Client: My target is an EthD domain-containing protein from leotiomyceta: MADTPYTPLKTKDYLPLADKFPANAPITVVHMLQFHEVAKYPPSSPHGSLAPVTGREAFHQRYMPAAAAAAQEVGITPAETRFFFTSVVNLLSHNGDVAWDVVAARRYQSFGEYARYQASEAYTTNAVPHRDAALKNWSLVACLEQDVPTF

My starting design is an 84-residue minibinder: MLEDFKIEENKPDYPNYKGLELLFKKGPLALQMVIIKRDGEPILALFLSNIDTGEFKQQSIPKSEFKDDEEAIEFFKEKIKEAL

Predicted starting complex, target first:
């Protein structure tokens, strides 16, 4: 359906990517998020009867609680938020059409733990519909943690 | 204080356990309490979010620590007062 140069991975497709990281190395997932003005749920969704909300509201008030609940059910270590910036000024974009609303970074104990969480039934069933309804555009990258020189 | 308070039946957005779902919203702030299941035990999960700052906090309490739903509701009301 989306005719973009990059098709985003489904969270179940994260599992085999664990081989790209050392098994016990912490990783940071960097998030660039743009919200829909109004959250968009498919008409056939069981969530179609929910009160209309903005994408930002759906993300913070529906997705994040469901994602946190899924993490507790799966039993992973809660992610550490390294930063979460909501005052974002967009300076330059190659294609010019994306305006990020949030730039954030969450740290996980390992990519494998993150992938199992993201692929879990609890996350995919309860959290993903709200994430998808909230976000107009998004980019996520997982980064192996590295030492940062001080000046 | 509680004029935006409402009690909603537990919705299928959370797995496994029928029970209490509470929601309070005022301005950028939302507090929510739901029942989830962890290792077979019902847990009351409390979430606080602020959409202006991105702040998100969570706390989990075994449901067995509350005598009944009324006690859990009073706990939630106290958390609202602390957040305001």
């Amino acid at each position: 359906m989306a005719d973009t140069p990059y098709t985003p991975l489904k969270t179940k497709d994260y599992l085999p990517l664990a081989d790209k990281f050392p098994a016990n190395a912490p990783i940071t997932v960097v998030h660039m998020l743009q919200f829909h003005e109004v959250a968009k749920y498919p008409p056939s969704s069981p969530h179609g009867s929910l009160a209309p909300v903005t994408g930002r509201e759906a993300f913070h008030q529906r997705y994040m609680p469901a994602a946190a609940a899924a993490a507790q059910e799966v039993g992973i270590t809660p992610a550490e938020t390294r930063f979460f910036f909501t005052s974002v000024v967009n300076l330059l974009s190659h294609n010019g059409d994306v305006a990020w609303d949030v730039v954030a970074a969450r740290r996980y104990q390992s990519f494998g733990e993150y992938a199992r969480y993201q692929a879990s039934e609890a996350y995919t069933t309860n959290a993903v519909p709200h994430r998808d309804a909230a976000l107009k555009n998004w980019s996520l990258v997982a980064c192996l943690e590295q030492d940062v020189p001080t000046f | 204080m509680l004029e935006d308070f409402k009690i909603e039946e537990n919705k299928p957005d959370y797995p496994n356990y029928k029970g209490l779902e509470l929601l309070f919203k005022k301005g950028p702030l939302a507090l929510q309490m739901v029942i989830i299941k962890r290792d077979g035990e019902p847990i009351l999960a409390l979430f606080l979010s602020n959409i202006d700052t991105g702040e998100f906090k969570q706390q989990s309490i075994p449901k067995s620590e509350f005598k009944d739903d009324e006690e859990a509701i009073e706990f939630f009301k106290e958390k609202i007062k602390e957040a305001l």

How does it sit?

Consultant: Its strands lie against a helical stretch of the target, with binder F47 and F56 covering target M64, P65, A68 and A69. Polar side chains hydrogen-bond to target Q61 and Q72, while the binder loop around D13 reaches target H47 and H130. All structures and binding effects here are computational estimates that only experiments could confirm.

Client: What about T53S/F56K? T53 grazes target F84 and T86, and F56 rests on target M64, P65 and A68.

Consultant: Predicted binding is greatly reduced, and no reliable complex emerges. A charged lysine probably suits that nonpolar patch poorly, though the two changes cannot be separated.

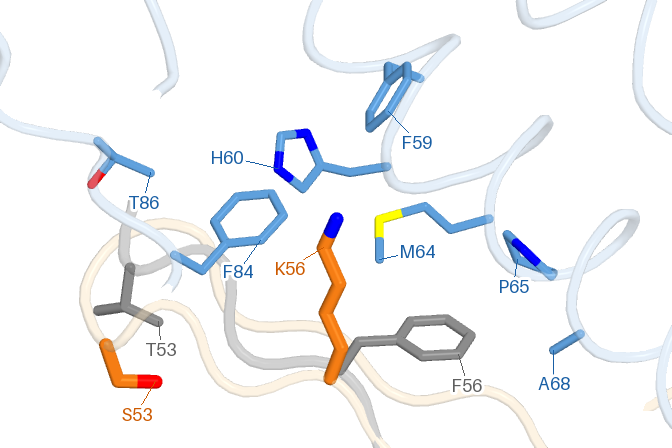
T53S/F56K laid onto the earlier pose near target M64, P65, F84 and T86, with old side chains gray, new ones orange and target residues blue. Throughout, dashed lines are the polar contacts of just the one model drawn; the text counts only contacts that most of the models share.

Client: And F47Y? That ring covers target P65, A68 and A69.

Consultant: Predicted binding is essentially unchanged. Tyrosine keeps target P65 and A68, though not A69, so the hydroxyl seems tolerated without adding anything.

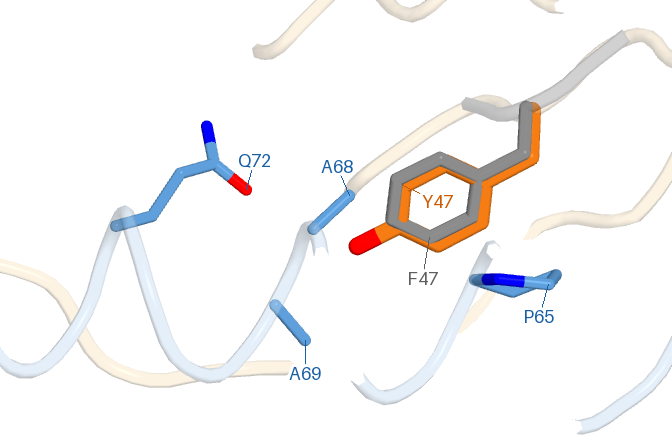
F47Y beside target P65, A68 and A69.

Client: What does the same swap, F56Y, do over target M64, P65 and A68?

Consultant: It is strongly disfavored by the calculation, leaving the binder's placement uncertain. This site may lack either room or a hydrogen-bond partner for the hydroxyl.

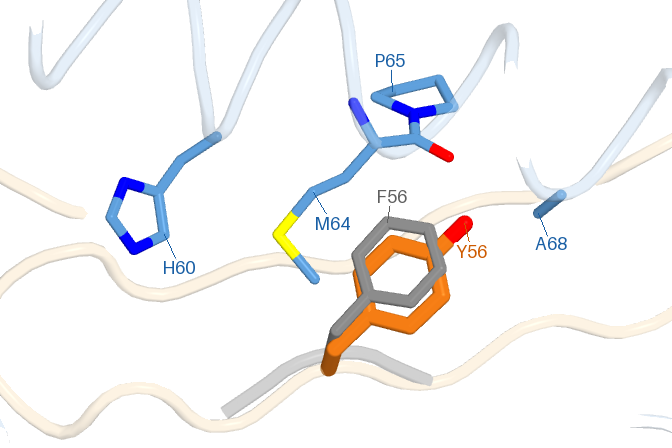
F56Y laid onto the earlier pose, with target M64, P65 and A68.

Client: Suppose F47L replaces the ring lying on target P65, A68 and A69.

Consultant: The modelled interface deteriorates sharply, with no dependable docking. Leucine is also hydrophobic, so the broad, flat face shared by phenylalanine and tyrosine is probably what matters.

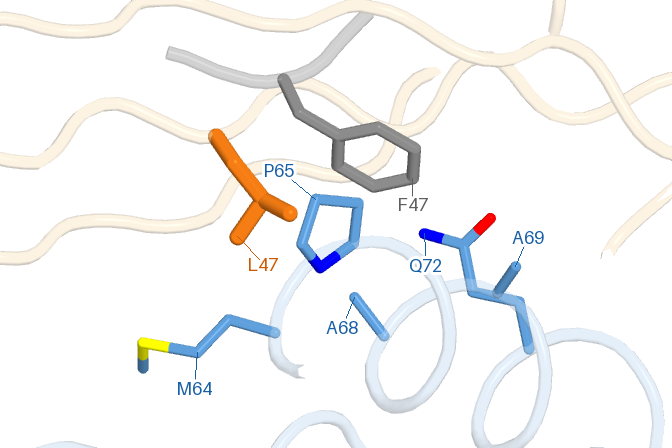
F47L near target P65, A68 and A69.

Client: How about I51P, in the loop against target R56, E57 and H60?

Consultant: That is predicted to destabilize the complex relative to the running best, still the starting design. Proline keeps target R56 and H60 but loses E57, although binder R38 gains contact with target Q72. Shorter reach and a constrained backbone may both cost something.

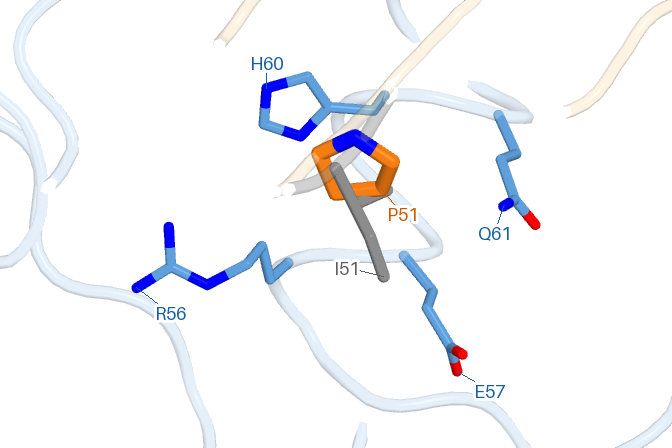
I51P with target R56, E57 and H60.

Client: D13 hydrogen-bonds to target H47 and H130. What happens with D13E?

Consultant: The calculation is about neutral. Glutamate touches target L50, forms a salt bridge with target R62 and makes a backbone hydrogen bond to target H130. Neighboring loop residues also gain contacts, but the bond to target H47 goes, so this looks like an even trade.

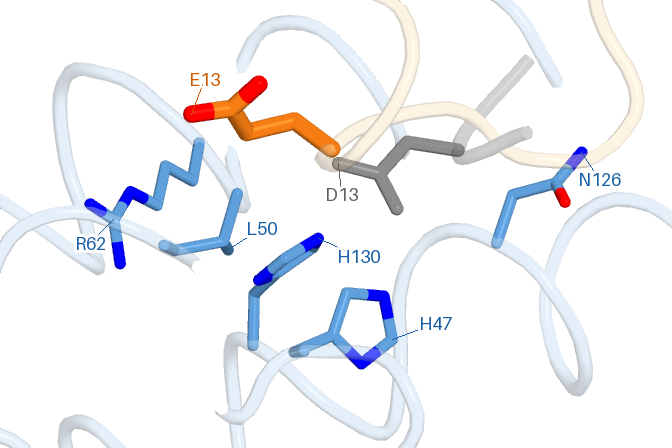
D13E among target H47, L50, R62 and H130.

Client: And D13N/Y14N? Besides those histidine bonds from D13, Y14 leans on target P65, A66 and A69.

Consultant: Predicted binding is improved, making this the running best. N13 touches target R62 and makes backbone hydrogen bonds to both histidines, while N14 meets target N126 and bonds to H130. Binder I36 and R38 gain contacts with target E73 and Q72, respectively. Small neutral polar residues may settle this loop better, but neither change can be credited alone.

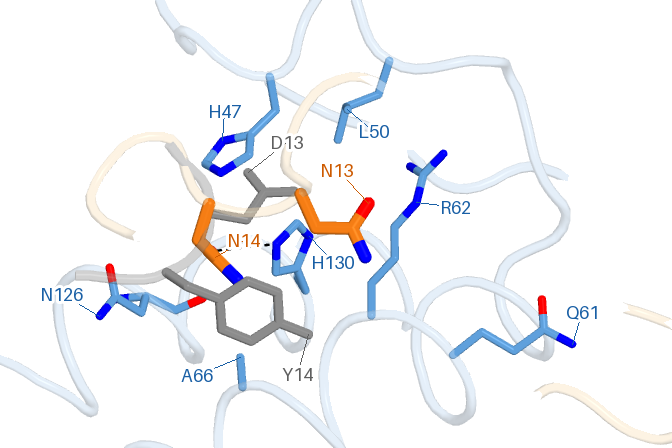
D13N/Y14N near target H47, R62, N126 and H130, with the old binder laid onto the new pose.

Client: From there, consider A30P/D52E. A30 touches target Q61, and the D52 backbone bonds to target T86.

Consultant: The pair is computed to be highly unfavorable and yields no trustworthy binding mode. Proline removes a backbone hydrogen-bond donor and may disrupt the binder's second strand, though D52E could contribute.

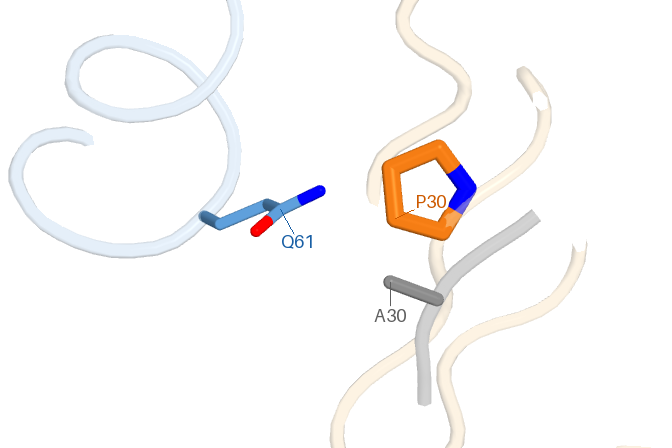
A30P beside target Q61.

Client: What of F56E/Q58D? F56 covers target M64, P65 and A68, and Q58 hydrogen-bonds to target Q72.

Consultant: Predicted binding is severely reduced, without a convincing pose. Glutamate would put charge on a nonpolar surface, and the shorter aspartate might not reach target Q72. All three variants that replace F56 fare similarly, suggesting a specific need for phenylalanine.

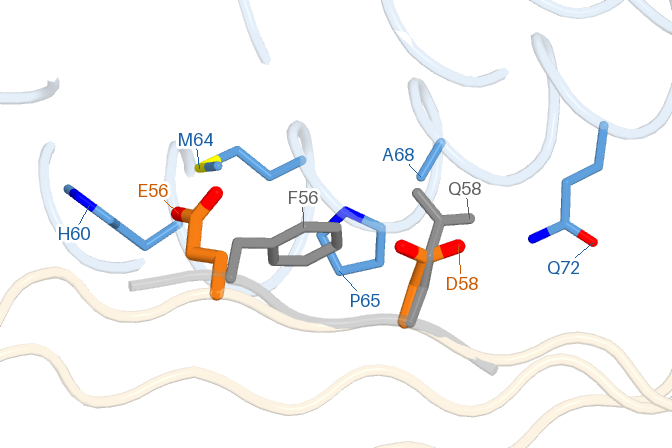
F56E/Q58D laid onto the earlier pose, with target M64, P65, A68 and Q72.

Client: S60 only brushes target Q72 in the running best. What does S60I do?

Consultant: The modelled interface is about as good as before. Isoleucine rests against target Q72 and binder R38 bonds to it, but the hydrogen bonds from binder N13 to target H47 and binder N14 to target H130 disappear. Gains and losses seem to cancel.

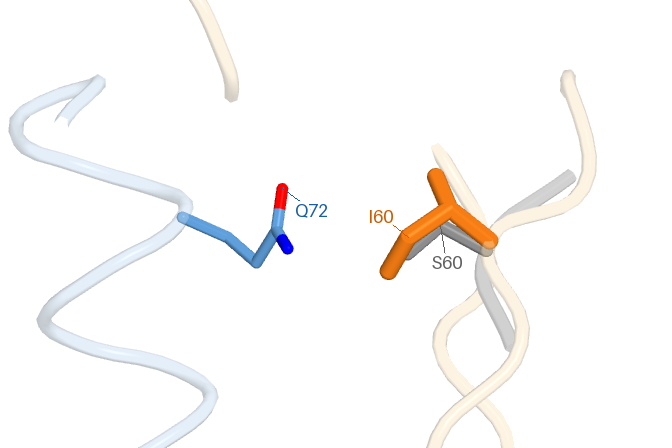
S60I next to target Q72.

Client: And G54W? The glycine makes only glancing contact with target H60, F84 and T86.

Consultant: This change is predicted to stabilize the complex and becomes the running best. Tryptophan nestles among target F35, R56, F59, H60, M64, F84, T86 and V102, apparently filling a largely hydrophobic pocket that glycine leaves empty. Backbone hydrogen bonds form from binder W54 and E55 to target H60, and from binder I51 to target R56, while binder K25 gains a salt bridge with target E57. The contacts of binder D52 with target T86 and binder I36 with target A69 are lost.

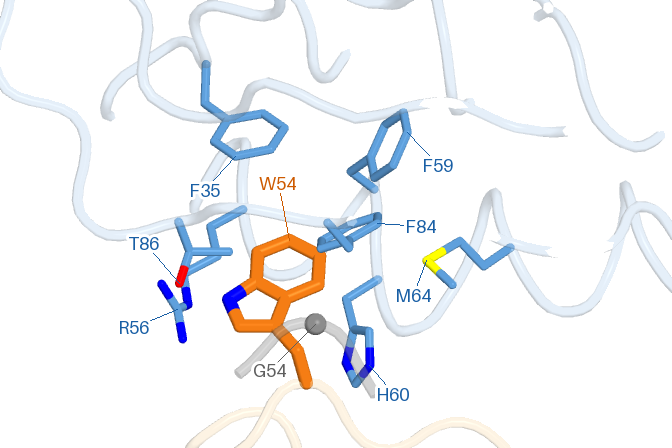
G54W among target F35, R56, F59, H60, M64, F84 and T86.

Client: How does A45D/E55L compare with that? A45 skims target Q72, and E55 has its backbone bond to target H60.

Consultant: It is disfavored by the calculation. L55 keeps the bond and D45 hardly engages target A69 or Q72, while the binder loses its K25 salt bridge and its A30 contact with target Q61. An unpaired charge near target A69 may be costly, but the contacts do not single out either change.

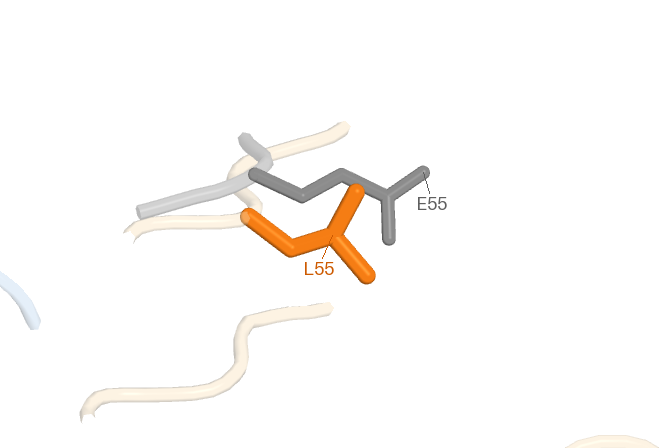
E55L, with no target residue close enough to be drawn.

Client: What about N14Y/I36F, where N14 touches target N126 and I36 touches target Q72?

Consultant: The modelled interface deteriorates. Y14 bonds to the backbone of target R62 and contacts target A66 and N126, and F36 spreads over target A69, Q72 and E73. Hydrogen bonds appear elsewhere too, but binder F47 loses target A69. The added bulk may disturb the fit, although the contacts give no clear explanation.

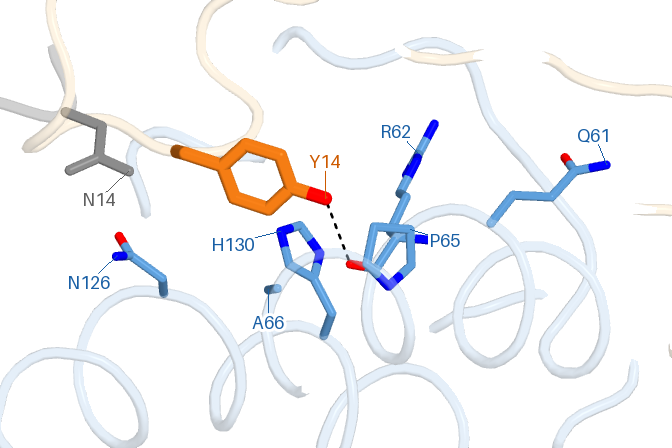
N14Y near target R62, A66 and N126, with the old binder laid onto the new pose.

Client: And N14T alone, at that same contact with target N126?

Consultant: Predicted binding stays about level. Threonine keeps the contact, suggesting that another small polar residue serves equally well.

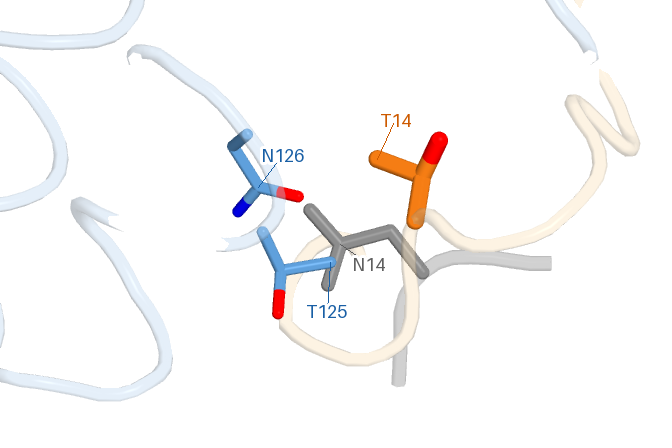
N14T beside target T125 and N126.

Client: Consider P12A/A45L. P12 has no consistent target contact, and A45 just reaches target Q72.

Consultant: The pair is favored by the calculation and becomes the running best. A12 touches target R62 and makes a backbone hydrogen bond to target H130, while L45 lies against target A69 and Q72. Binder Q32 gains a bond to the backbone of target Q61, though the binder's K25 salt bridge and Y17 contact with target N126 go. A freer loop and more nonpolar coverage could each help, but neither is isolated.

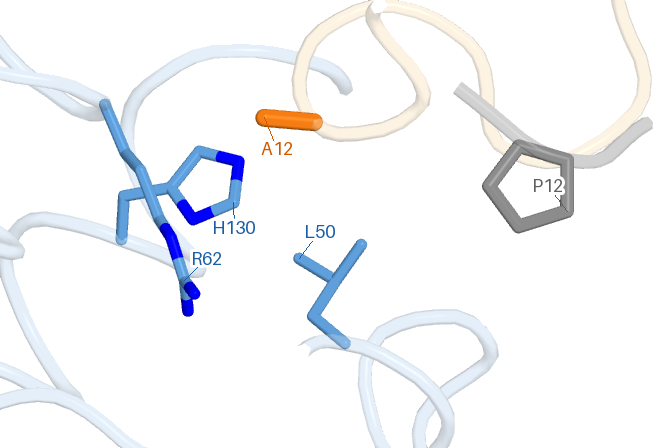
P12A near target L50, R62 and H130, with the old binder laid onto the new pose.

Client: What does N13D/F47I do? N13 now lacks a stable contact, and F47 covers target P65 and A68.

Consultant: Predicted binding is reduced. D13 also finds no steady partner, I47 retains only target P65, and the new A12 and Q32 contacts vanish. Losing the ring is a plausible cause, as with F47L, though N13D may share the cost.

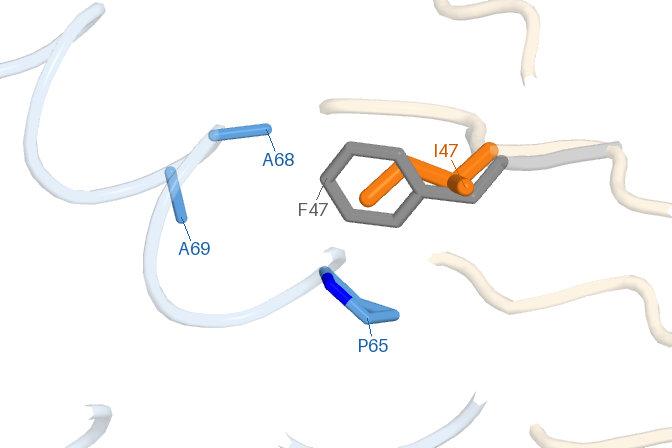
F47I with target P65, A68 and A69.

Client: How about W54D, in the pocket lined by target F35, F59, M64, F84 and V102?

Consultant: It is computed to be unfavorable. Aspartate forms a salt bridge with target R56, bonds to target H60 and touches F84 and T86, but the backbone bonds from binder I51 and E55 are lost. Polar contacts at the rim apparently cannot replace filling the pocket.

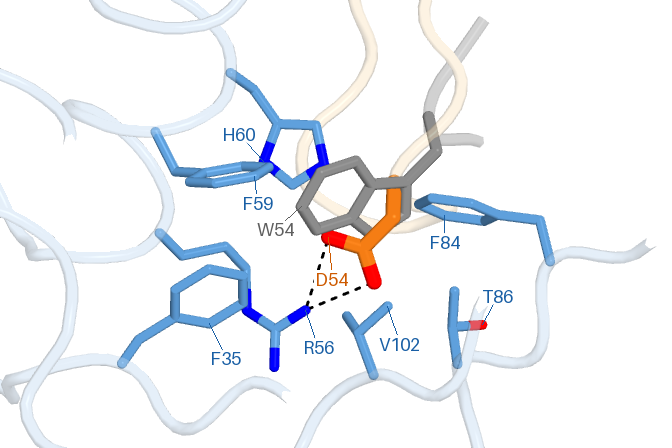
W54D among target F35, R56, F59, H60 and F84.

Client: And W54G, taking the side chain out of that pocket?

Consultant: The modelled interface deteriorates. Glycine scarcely meets target H60, F84 and T86, and the same two backbone bonds go, although binder D52 regains its bond to target T86. This supports a contribution from tryptophan itself.

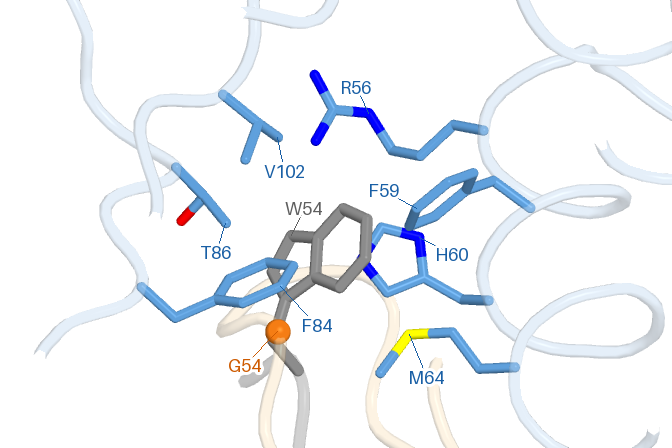
W54G with target F59, H60, M64, F84 and T86.

Client: What about S49L/E55R? S49 lightly contacts target H60, and the E55 backbone bonds to it.

Consultant: That is predicted to destabilize the complex greatly, and no credible pose results. Leucine might crowd target H60, or the charge reversal might be unfavorable, but the cause remains unresolved.

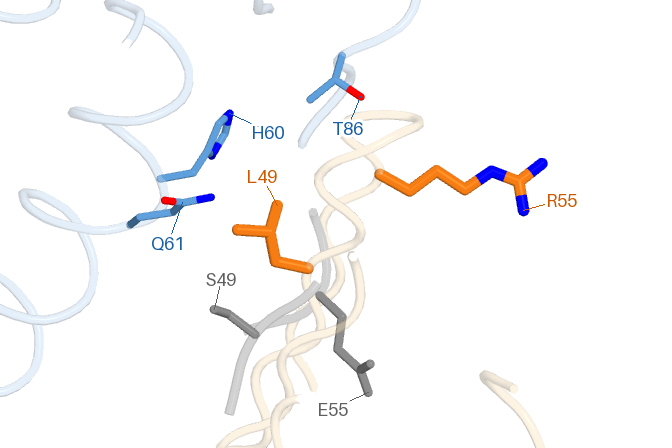
S49L/E55R near target H60, Q61 and T86.

Client: Which design is best overall?

Consultant: The one carrying P12A/D13N/Y14N/A45L/G54W, whose predicted binding is greatly improved over the start, with a confidently modelled interface: MLEDFKIEENKANNPNYKGLELLFKKGPLALQMVIIKRDGEPILLLFLSNIDTWEFKQQSIPKSEFKDDEEAIEFFKEKIKEAL

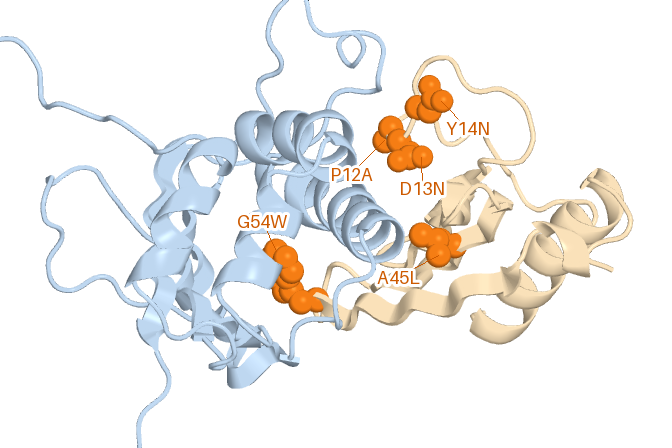
The whole final complex, with the target pale blue, the binder pale orange and side chains that differ from the start as orange spheres.

Client: So what does this target want from a binder?

Consultant: The predictions favor three aromatic anchors: tryptophan at binder position 54 in the pocket around target F35, F59 and F84, phenylalanine at 56 over target M64, P65 and A68, and phenylalanine or tyrosine at 47 beside it. Around them, they favor isoleucine over proline at 51 and retain the binder's hydrogen bonds to target H60, Q61 and Q72. Leucine at binder 45, alanine at 12 and small neutral polar residues at 13 and 14 are also favored, though their gains come from paired changes.

The predictions disfavor emptying the pocket or putting aspartate in it, adding a hydroxyl at binder 56, and replacing the ring at 47 with a branched side chain. Paired variants also argue for caution with charge at 45 or 56, proline at 30, and extra bulk at 14, 36 or 49.